A minibinder against a streptococcal thioredoxin domain

The starting design is an 88-residue helical minibinder that lays its third helix across a thioredoxin domain-containing protein from Streptococcus, with its second helix alongside. All structures and outcomes here are computed, and none comes from a measurement.

Target sequence: MNFQDYIQDFTSVNVEQAQSLLTANEGAVLFIGRATCPYCNRFAPKLHKVAQDKQVTIHFLDSSQVSPELQALRDHYQVPTVPGLLVAKSTGVQVRCDSSMTEDEIAAFIQD

Starting binder: GLSPADRRLMRQLNRDFREMERQAEFIRRHSPEMYEANKRLMRQREEAKKLSPRAYLLLAAHIRRQFLEEMTHFRQDLRRREEERRRR

A model of the two together, with the target as the first chain:
């Protein structure tokens, strides 16, 4: 399977929708990435497996195109690189930019 | 026309792209997939030169950001591999 195959099981969002998810503090999971990034290609299968096993909806925000709005969102939440994984926990948005996370680490990061 | 700030950014971008080219052989030796990803970025930059100066500036800055993101992870991966060798 390739990157697009994994992403098709995620819920694609635009920047406005992502901002709404992140401010709601209801546990929404957001993945920021792009198909051309080798480290996103390493990360997406692991995230996909966790999402299927835990039946968690992953929202995907594509970073491939120029977007000042996306850059502003990334600056605000301190997302310096992709892949970026964000979880809108009740205590605030948590961010990990680490393509080397194991499936177990991803699962632990996503839970409340 | 470009503003003085935009002209300064343009000069910085051109220097950074030259540095990216100089790193290409080192990247290839350690990560063929990273090398191919960088070649795609450089081709995108060449195509962007056909655009207006303002559009080029925005797209080139975006391409540079993508390269820096990828290099961050590439260097982290190299460090992890070095640490594992030392533990053996």
């Amino acid at each position: 399977m390739n990157f697009q195959d994994y992403i098709q099981d995620f819920t694609s969002v635009n920047v406005e929708q992502a901002q709404s998810l992140l401010t709601a503090n209801e546990g929404a999971v957001l993945f920021i990435g792009r198909a051309t990034c080798p480290y996103c290609n390493r990360f997406a299968p692991k995230l996909h497996k966790v999402a299927q096993d835990k039946q968690v909806t992953i929202h995907f925000l594509d970073s491939s195109q120029v977007s000042p709005e996306l850059q502003a969102l990334r600056d605000h939440y301190q997302v310096p690189t992709v892949p970026g994984l964000l979880v809108a926990k009740s205590t605030g948005v948590q961010v990990r930019c680490d393509s080397s996370m194991t499936e177990d680490e991803i699962a632990a990061f996503i839970q409340d | 026309g470009l503003s003085p700030a935009d002209r300064r950014l343009m000069r910085q971008l051109n220097r950074d792209f030259r540095e990216m080219e100089r790193q290409a052989e080192f990247i290839r030796r350690h990560s063929p997939e990273m090398y191919e990803a960088n070649k795609r970025l450089m081709r995108q930059r060449e195509e962007a030169k056909k655009l207006s100066p303002r559009a080029y500036l925005l797209l080139a800055a975006h391409i540079r950001r993508q390269f820096l993101e990828e290099m961050t992870h590439f260097r982290q991966d190299l460090r992890r591999r070095e640490e594992e060798r030392r533990r053996r």

On helix 3, His62 and Gln66 hydrogen-bond to the backbone of target Ser64, and binder Arg65 to target Gln71. The binder's Glu69, Glu70 and Asp77 pair with target arginines, its His73 sits among the target's loops, and its Phe74 rests against target Tyr39. From helix 2, Glu33 and Ala37 meet target Arg42 and Pro38. Each variant is made from the best design so far, the incumbent.

In L58F/H73Y, the outgoing leucine only grazes target Val66. The histidine lies against target Tyr39, Pro83 and Asp98 and hydrogen-bonds to Thr81, Ser99 and the Val82 backbone. The model suggests that the pair leaves affinity far lower than before. No reliable complex emerges. Tyrosine probably cannot reproduce the histidine's hydrogen bonds in the same space, though L58F may contribute.

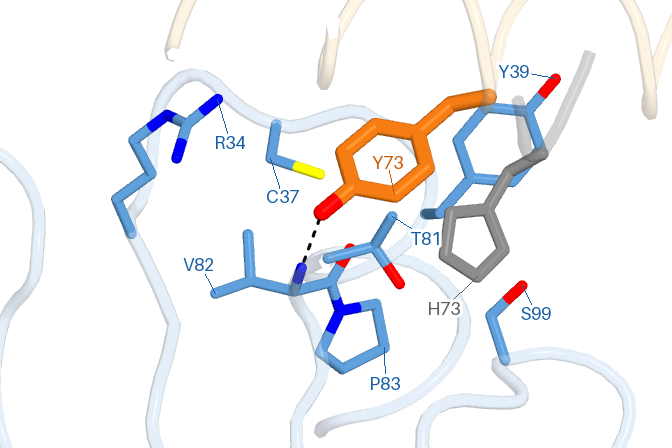
H73Y near target Tyr39, Thr81, Val82 and Ser99, with the old side chain gray, the new one orange and target residues blue. The close-ups each come from a single predicted structure, whose polar contacts are dashed; some don't hold up in repeat predictions, and the text doesn't count them.

A37I enlarges the helix 2 alanine that touches target Pro38. Versus the incumbent, it is predicted to bind far worse. The binder no longer docks convincingly, which suggests that there is too little room beside the proline for a branched side chain.

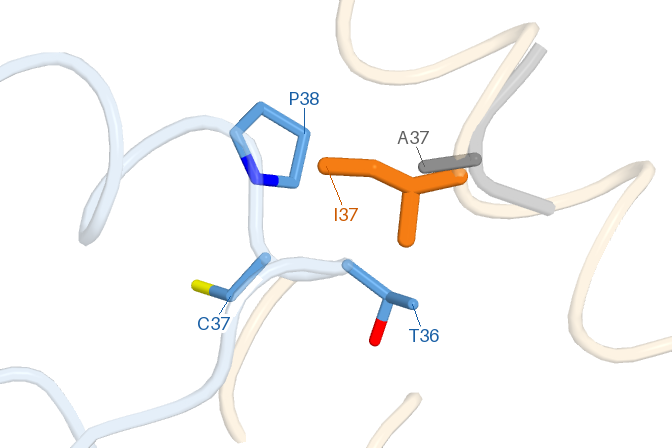
A37I laid onto the earlier design's pose, beside target Thr36, Cys37 and Pro38.

E33L/E69M replaces two binder acids. Glu33 pairs with target Arg42, while Glu69 bridges target Arg34 and Arg74 and touches Thr81. In the prediction, this renders the binder much less potent at binding. Its placement becomes uncertain, plausibly because hydrophobic side chains leave those arginines short of charge partners.

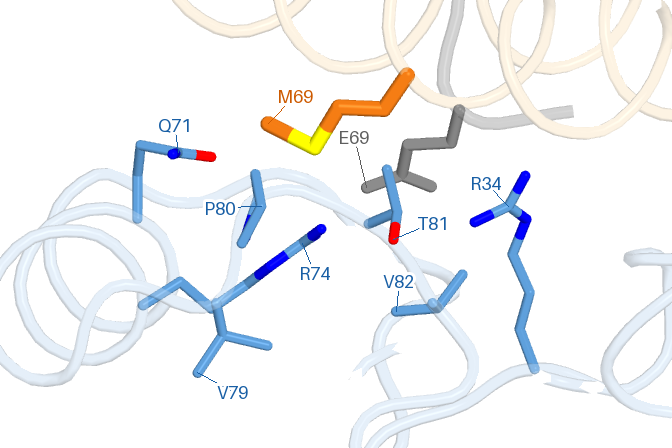
E69M with target Arg34, Arg74 and Thr81.

L9E/R40L changes a helix 1 leucine with no lasting target contact and a helix 2 arginine that brushes target Thr36. Next to the incumbent, this variant is expected to bind better, and both mutations are kept. Binder Leu40 now nestles against Thr36, while Glu9 stays out of the interface. Leucine may suit the threonine's methyl group, and a less positive binder may suit this arginine-rich site, but the two mutations cannot be credited separately.

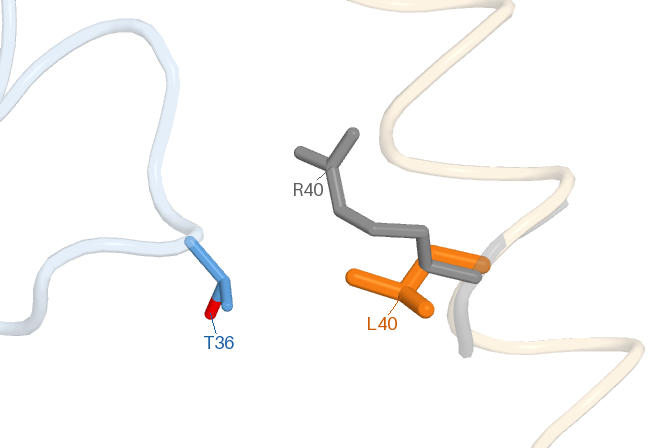
R40L beside target Thr36.

P32R replaces a proline at the start of helix 2 that has no regular partner on the target. With it included, the binder is predicted to outbind the incumbent, so it is carried forward. The arginine finds no partner either, and the contacts do not explain the gain.

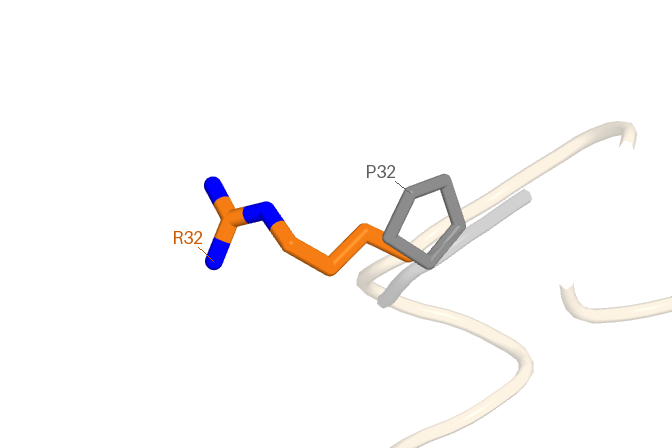
P32R, with no target residue near enough to draw.

F74L/D77A removes the binder's ring against target Tyr39 and its salt bridge to target Arg42. The calculations indicate that this strongly disfavors complex formation. They give no dependable binding geometry, and either loss could be responsible.

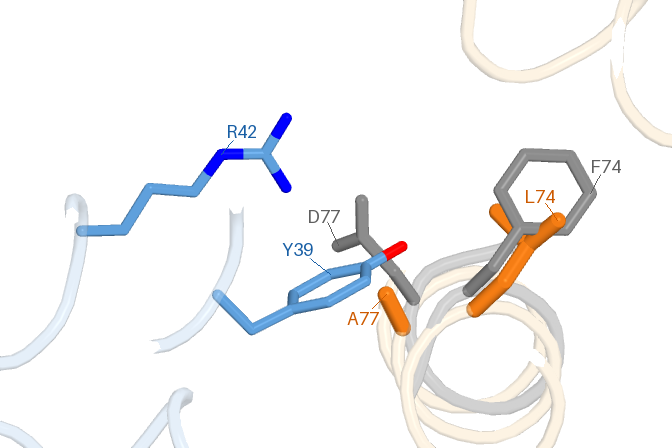
F74L/D77A with target Tyr39 and Arg42.

S31D/Q66F changes a loop serine that just reaches target Arg42, and the glutamine that lies on target Arg34 and bonds to the Ser64 backbone. The model puts affinity lower than before. Binder Asp31 gains a hydrogen bond to target Tyr39 and a salt bridge to Arg42, while binder Phe66 contacts target Arg34 and Val66, with a backbone hydrogen bond to Arg34. Binder Arg65 also recovers its bond to target Gln71, which the incumbent lacks. However, both bonds to Ser64 disappear, and binder Leu40 leaves target Thr36. Those losses seem to outweigh the additions.

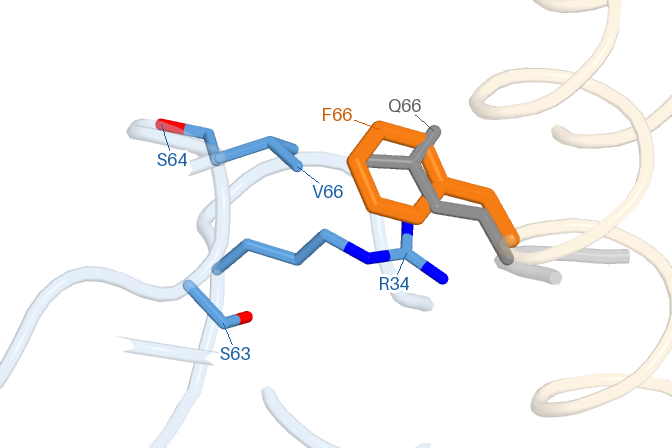
Q66F with target Arg34, Ser64 and Val66.

F74V changes only the phenylalanine resting on target Tyr39. Predicted binding is far worse than the incumbent's, with no trustworthy pose. This position therefore matters in the model even with binder Asp77 intact, probably because a short, branched valine cannot supply a ring's broad contact and is also a poor helix former.

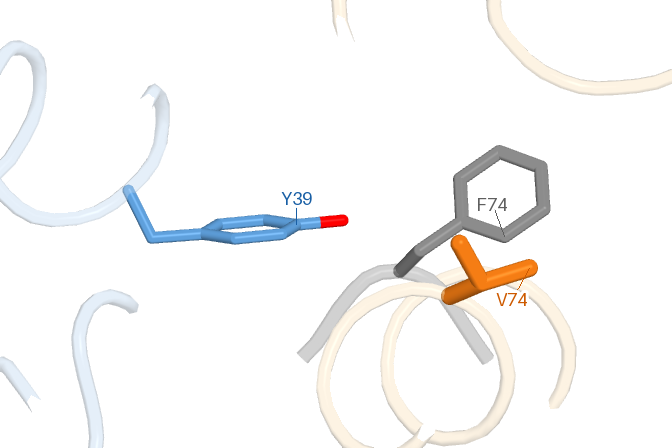
F74V beside target Tyr39.

A37V/L40M alters the helix 2 residues touching target Pro38 and Thr36, respectively. The pair makes for a much weaker binder in the calculations, and no clear docking survives. Crowding by valine would agree with the A37I result, although a cost from the methionine cannot be excluded.

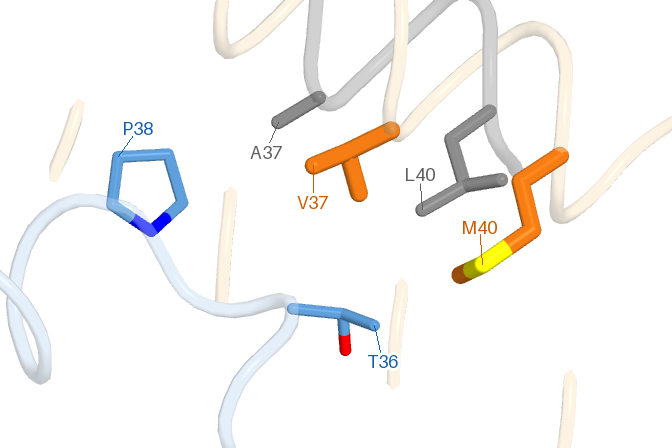
A37V/L40M with target Thr36 and Pro38.

E33P/E69R replaces binder Glu33, which in the incumbent leans on target Pro38, and binder Glu69, still paired with target Arg34 and Arg74. Next to the incumbent, the variant is modelled as binding far worse. The complex is poorly defined. An arginine facing two arginines should be repelled, and proline may also disturb helix 2.

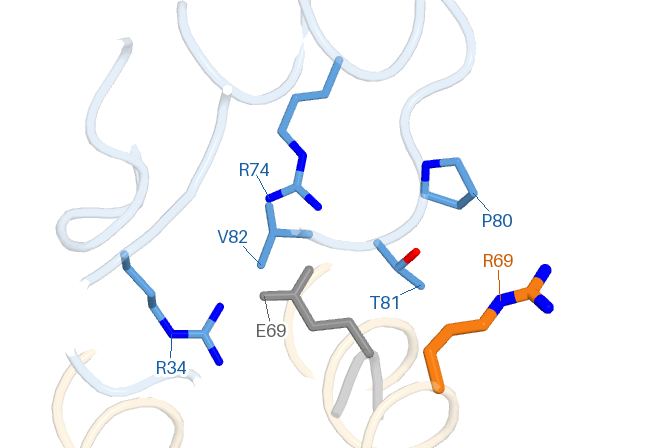
E69R with target Arg34, Arg74 and Thr81.

Y56H changes a helix 3 tyrosine that makes no persistent contact with the target. With this mutation, the binder is expected to track the incumbent closely, and it is not adopted. The histidine is just as uninvolved, which presumably explains the tolerance.

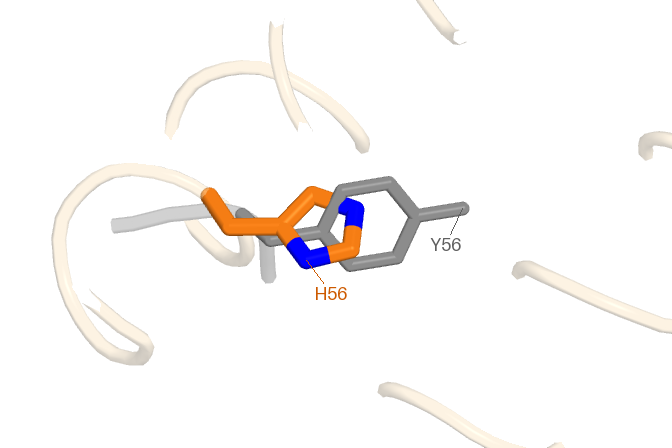
Y56H, with no target residue within drawing range.

E33R/A37G changes two binder residues that both touch target Pro38. By calculation, it strongly disfavors the complex, leaving no credible pose. Arginine may be repelled by nearby target Arg42, while glycine gives up a methyl contact and tends to loosen helices.

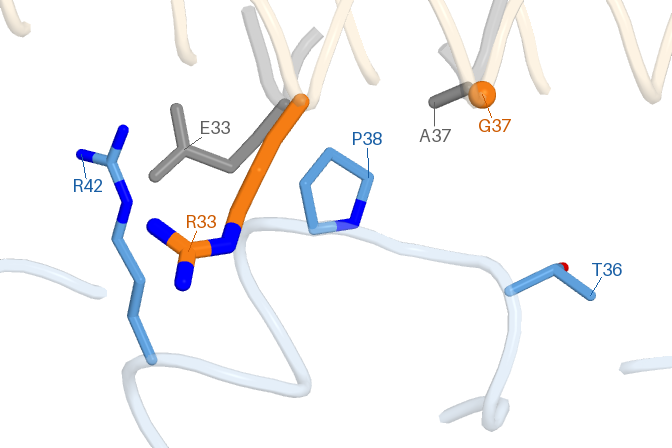
E33R/A37G laid onto the earlier design's pose, with target Thr36, Pro38 and Arg42.

N38H/E70D changes binder Asn38, which has no stable target contact, and shortens binder Glu70, which pairs with target Arg34 and touches Cys37 and Pro38. The model suggests higher affinity than before, and this becomes the incumbent. The aspartate keeps Arg34 and Pro38 but lets go of Cys37, and the new histidine does not engage the target. Elsewhere, binder His62 gains contact with target Gln65, and binder His73 loses target Asp98. These small shifts offer no clear explanation.

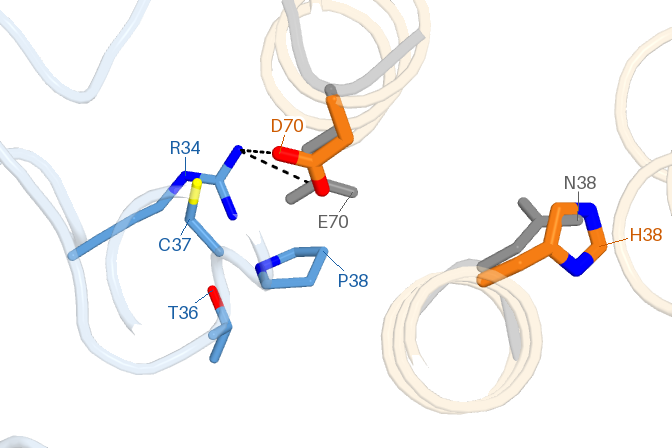
N38H/E70D with target Arg34, Cys37 and Pro38.

N14E/D70E alters a helix 1 asparagine outside the interface and restores glutamate where the binder's aspartate meets target Arg34 and Pro38. Versus the incumbent, it is predicted to bind about equally well, and neither mutation is kept. The restored glutamate has the same partners, and binder Glu14 has none. Either acid apparently serves, which cautions against crediting the preceding gain to E70D alone.

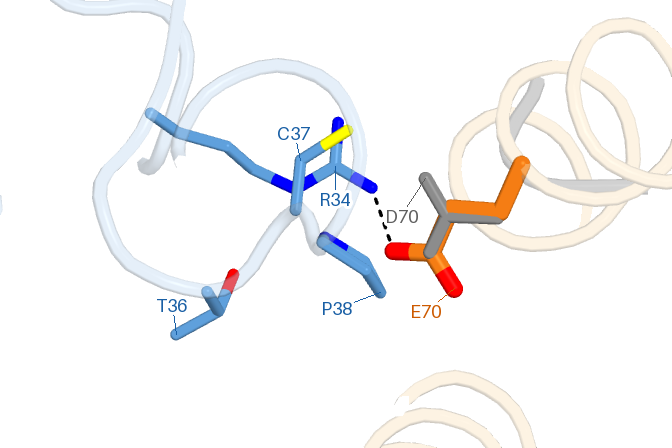
D70E with target Arg34 and Pro38.

E69A/F74Y removes the acid bridging target Arg34 and Arg74 and adds a hydroxyl to the ring on target Tyr39. Together they render the binder far less potent in predicted binding, with no well-defined complex. The lost salt bridges are a likely cause, so this does not establish whether tyrosine alone would be tolerated.

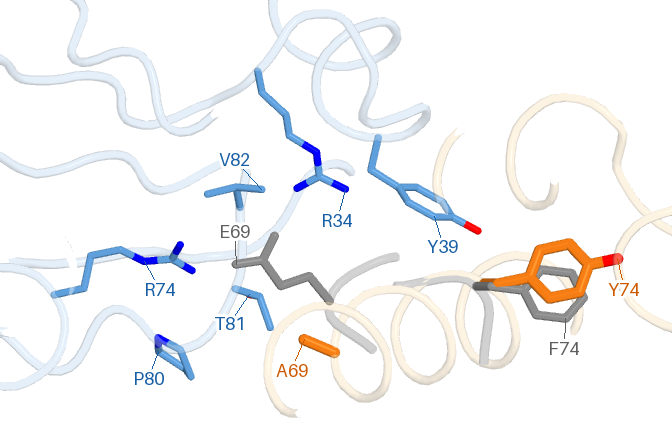
E69A/F74Y with target Arg34, Tyr39 and Arg74.

L58F/F74I enlarges the leucine skimming target Val66 and replaces the ring against target Tyr39. Compared with the incumbent, computed binding is far worse. The binder cannot be placed reliably. Isoleucine probably shares valine's shortcomings here, though L58F is never tested alone.

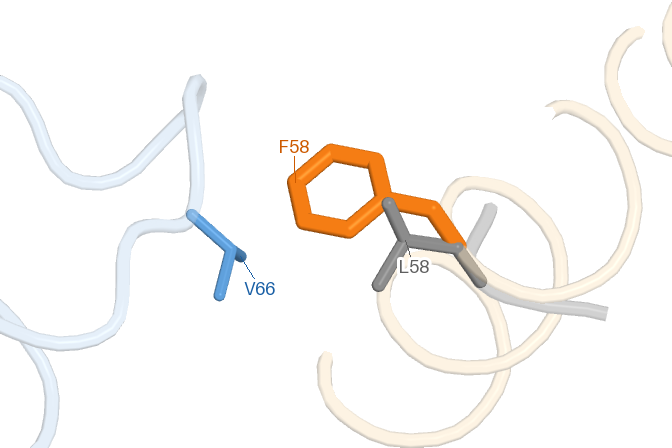
L58F beside target Val66.

L59Q/E84A changes two helix 3 residues, a leucine in light contact with target Val66 and a glutamate with no consistent partner. With both included, predicted binding stays close to that of the incumbent, which is retained. The glutamine still only brushes Val66 and the alanine remains unengaged, so both positions appear peripheral.

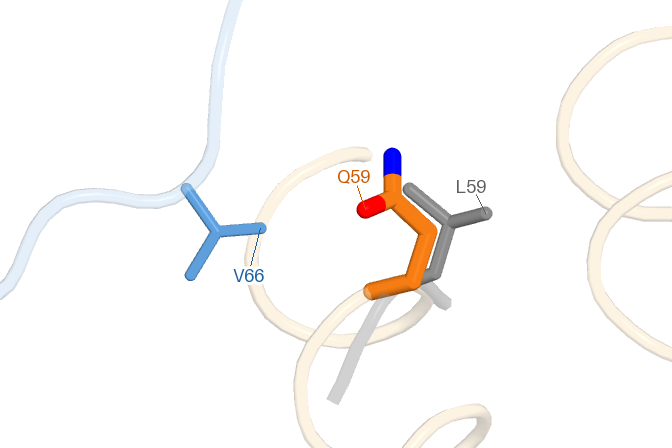
L59Q beside target Val66.

The best design overall carries L9E/P32R/N38H/R40L/E70D. It is predicted to bind far better than the starting design, with a confidently modelled interface.

Final binder: GLSPADRREMRQLNRDFREMERQAEFIRRHSREMYEAHKLLMRQREEAKKLSPRAYLLLAAHIRRQFLEDMTHFRQDLRRREEERRRR

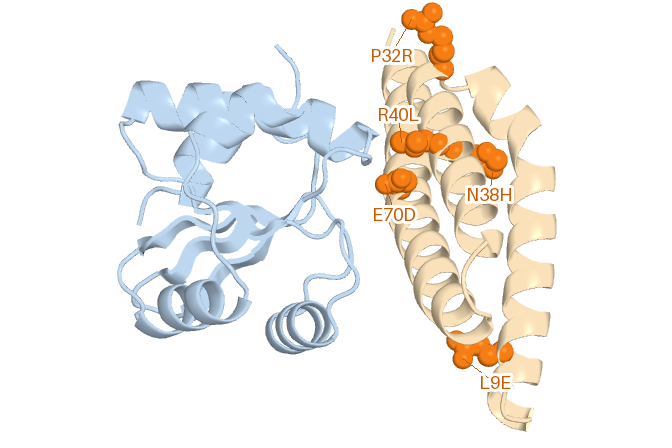
The final complex, with the target pale blue, the binder pale orange and the side chains that differ from the start as orange spheres.

The predictions favor a binder whose third helix answers the target's arginines with acids: Glu69 for target Arg34 and Arg74, either Asp or Glu at position 70 for target Arg34, and Asp77 for target Arg42. They favor Phe74 against target Tyr39, His73 bonded to target Thr81, Val82 and Ser99, and polar His62 and Gln66 holding the target's Ser64 backbone. On helix 2, they favor Glu33 near target Arg42, a small Ala37 against target Pro38, and a hydrophobic Leu40 on target Thr36. Binder Arg32 is also preferred to proline, despite making no direct contact that lasts.

The clearest things to avoid, each shown by a single mutation, are a bulky branched residue at binder position 37 and a small aliphatic one at 74. The predictions also argue against removing the charge at 69, replacing the histidine at 73 with tyrosine, or trading the hydrogen bond to target Ser64 for a ring at 66, although that evidence comes only from paired mutations.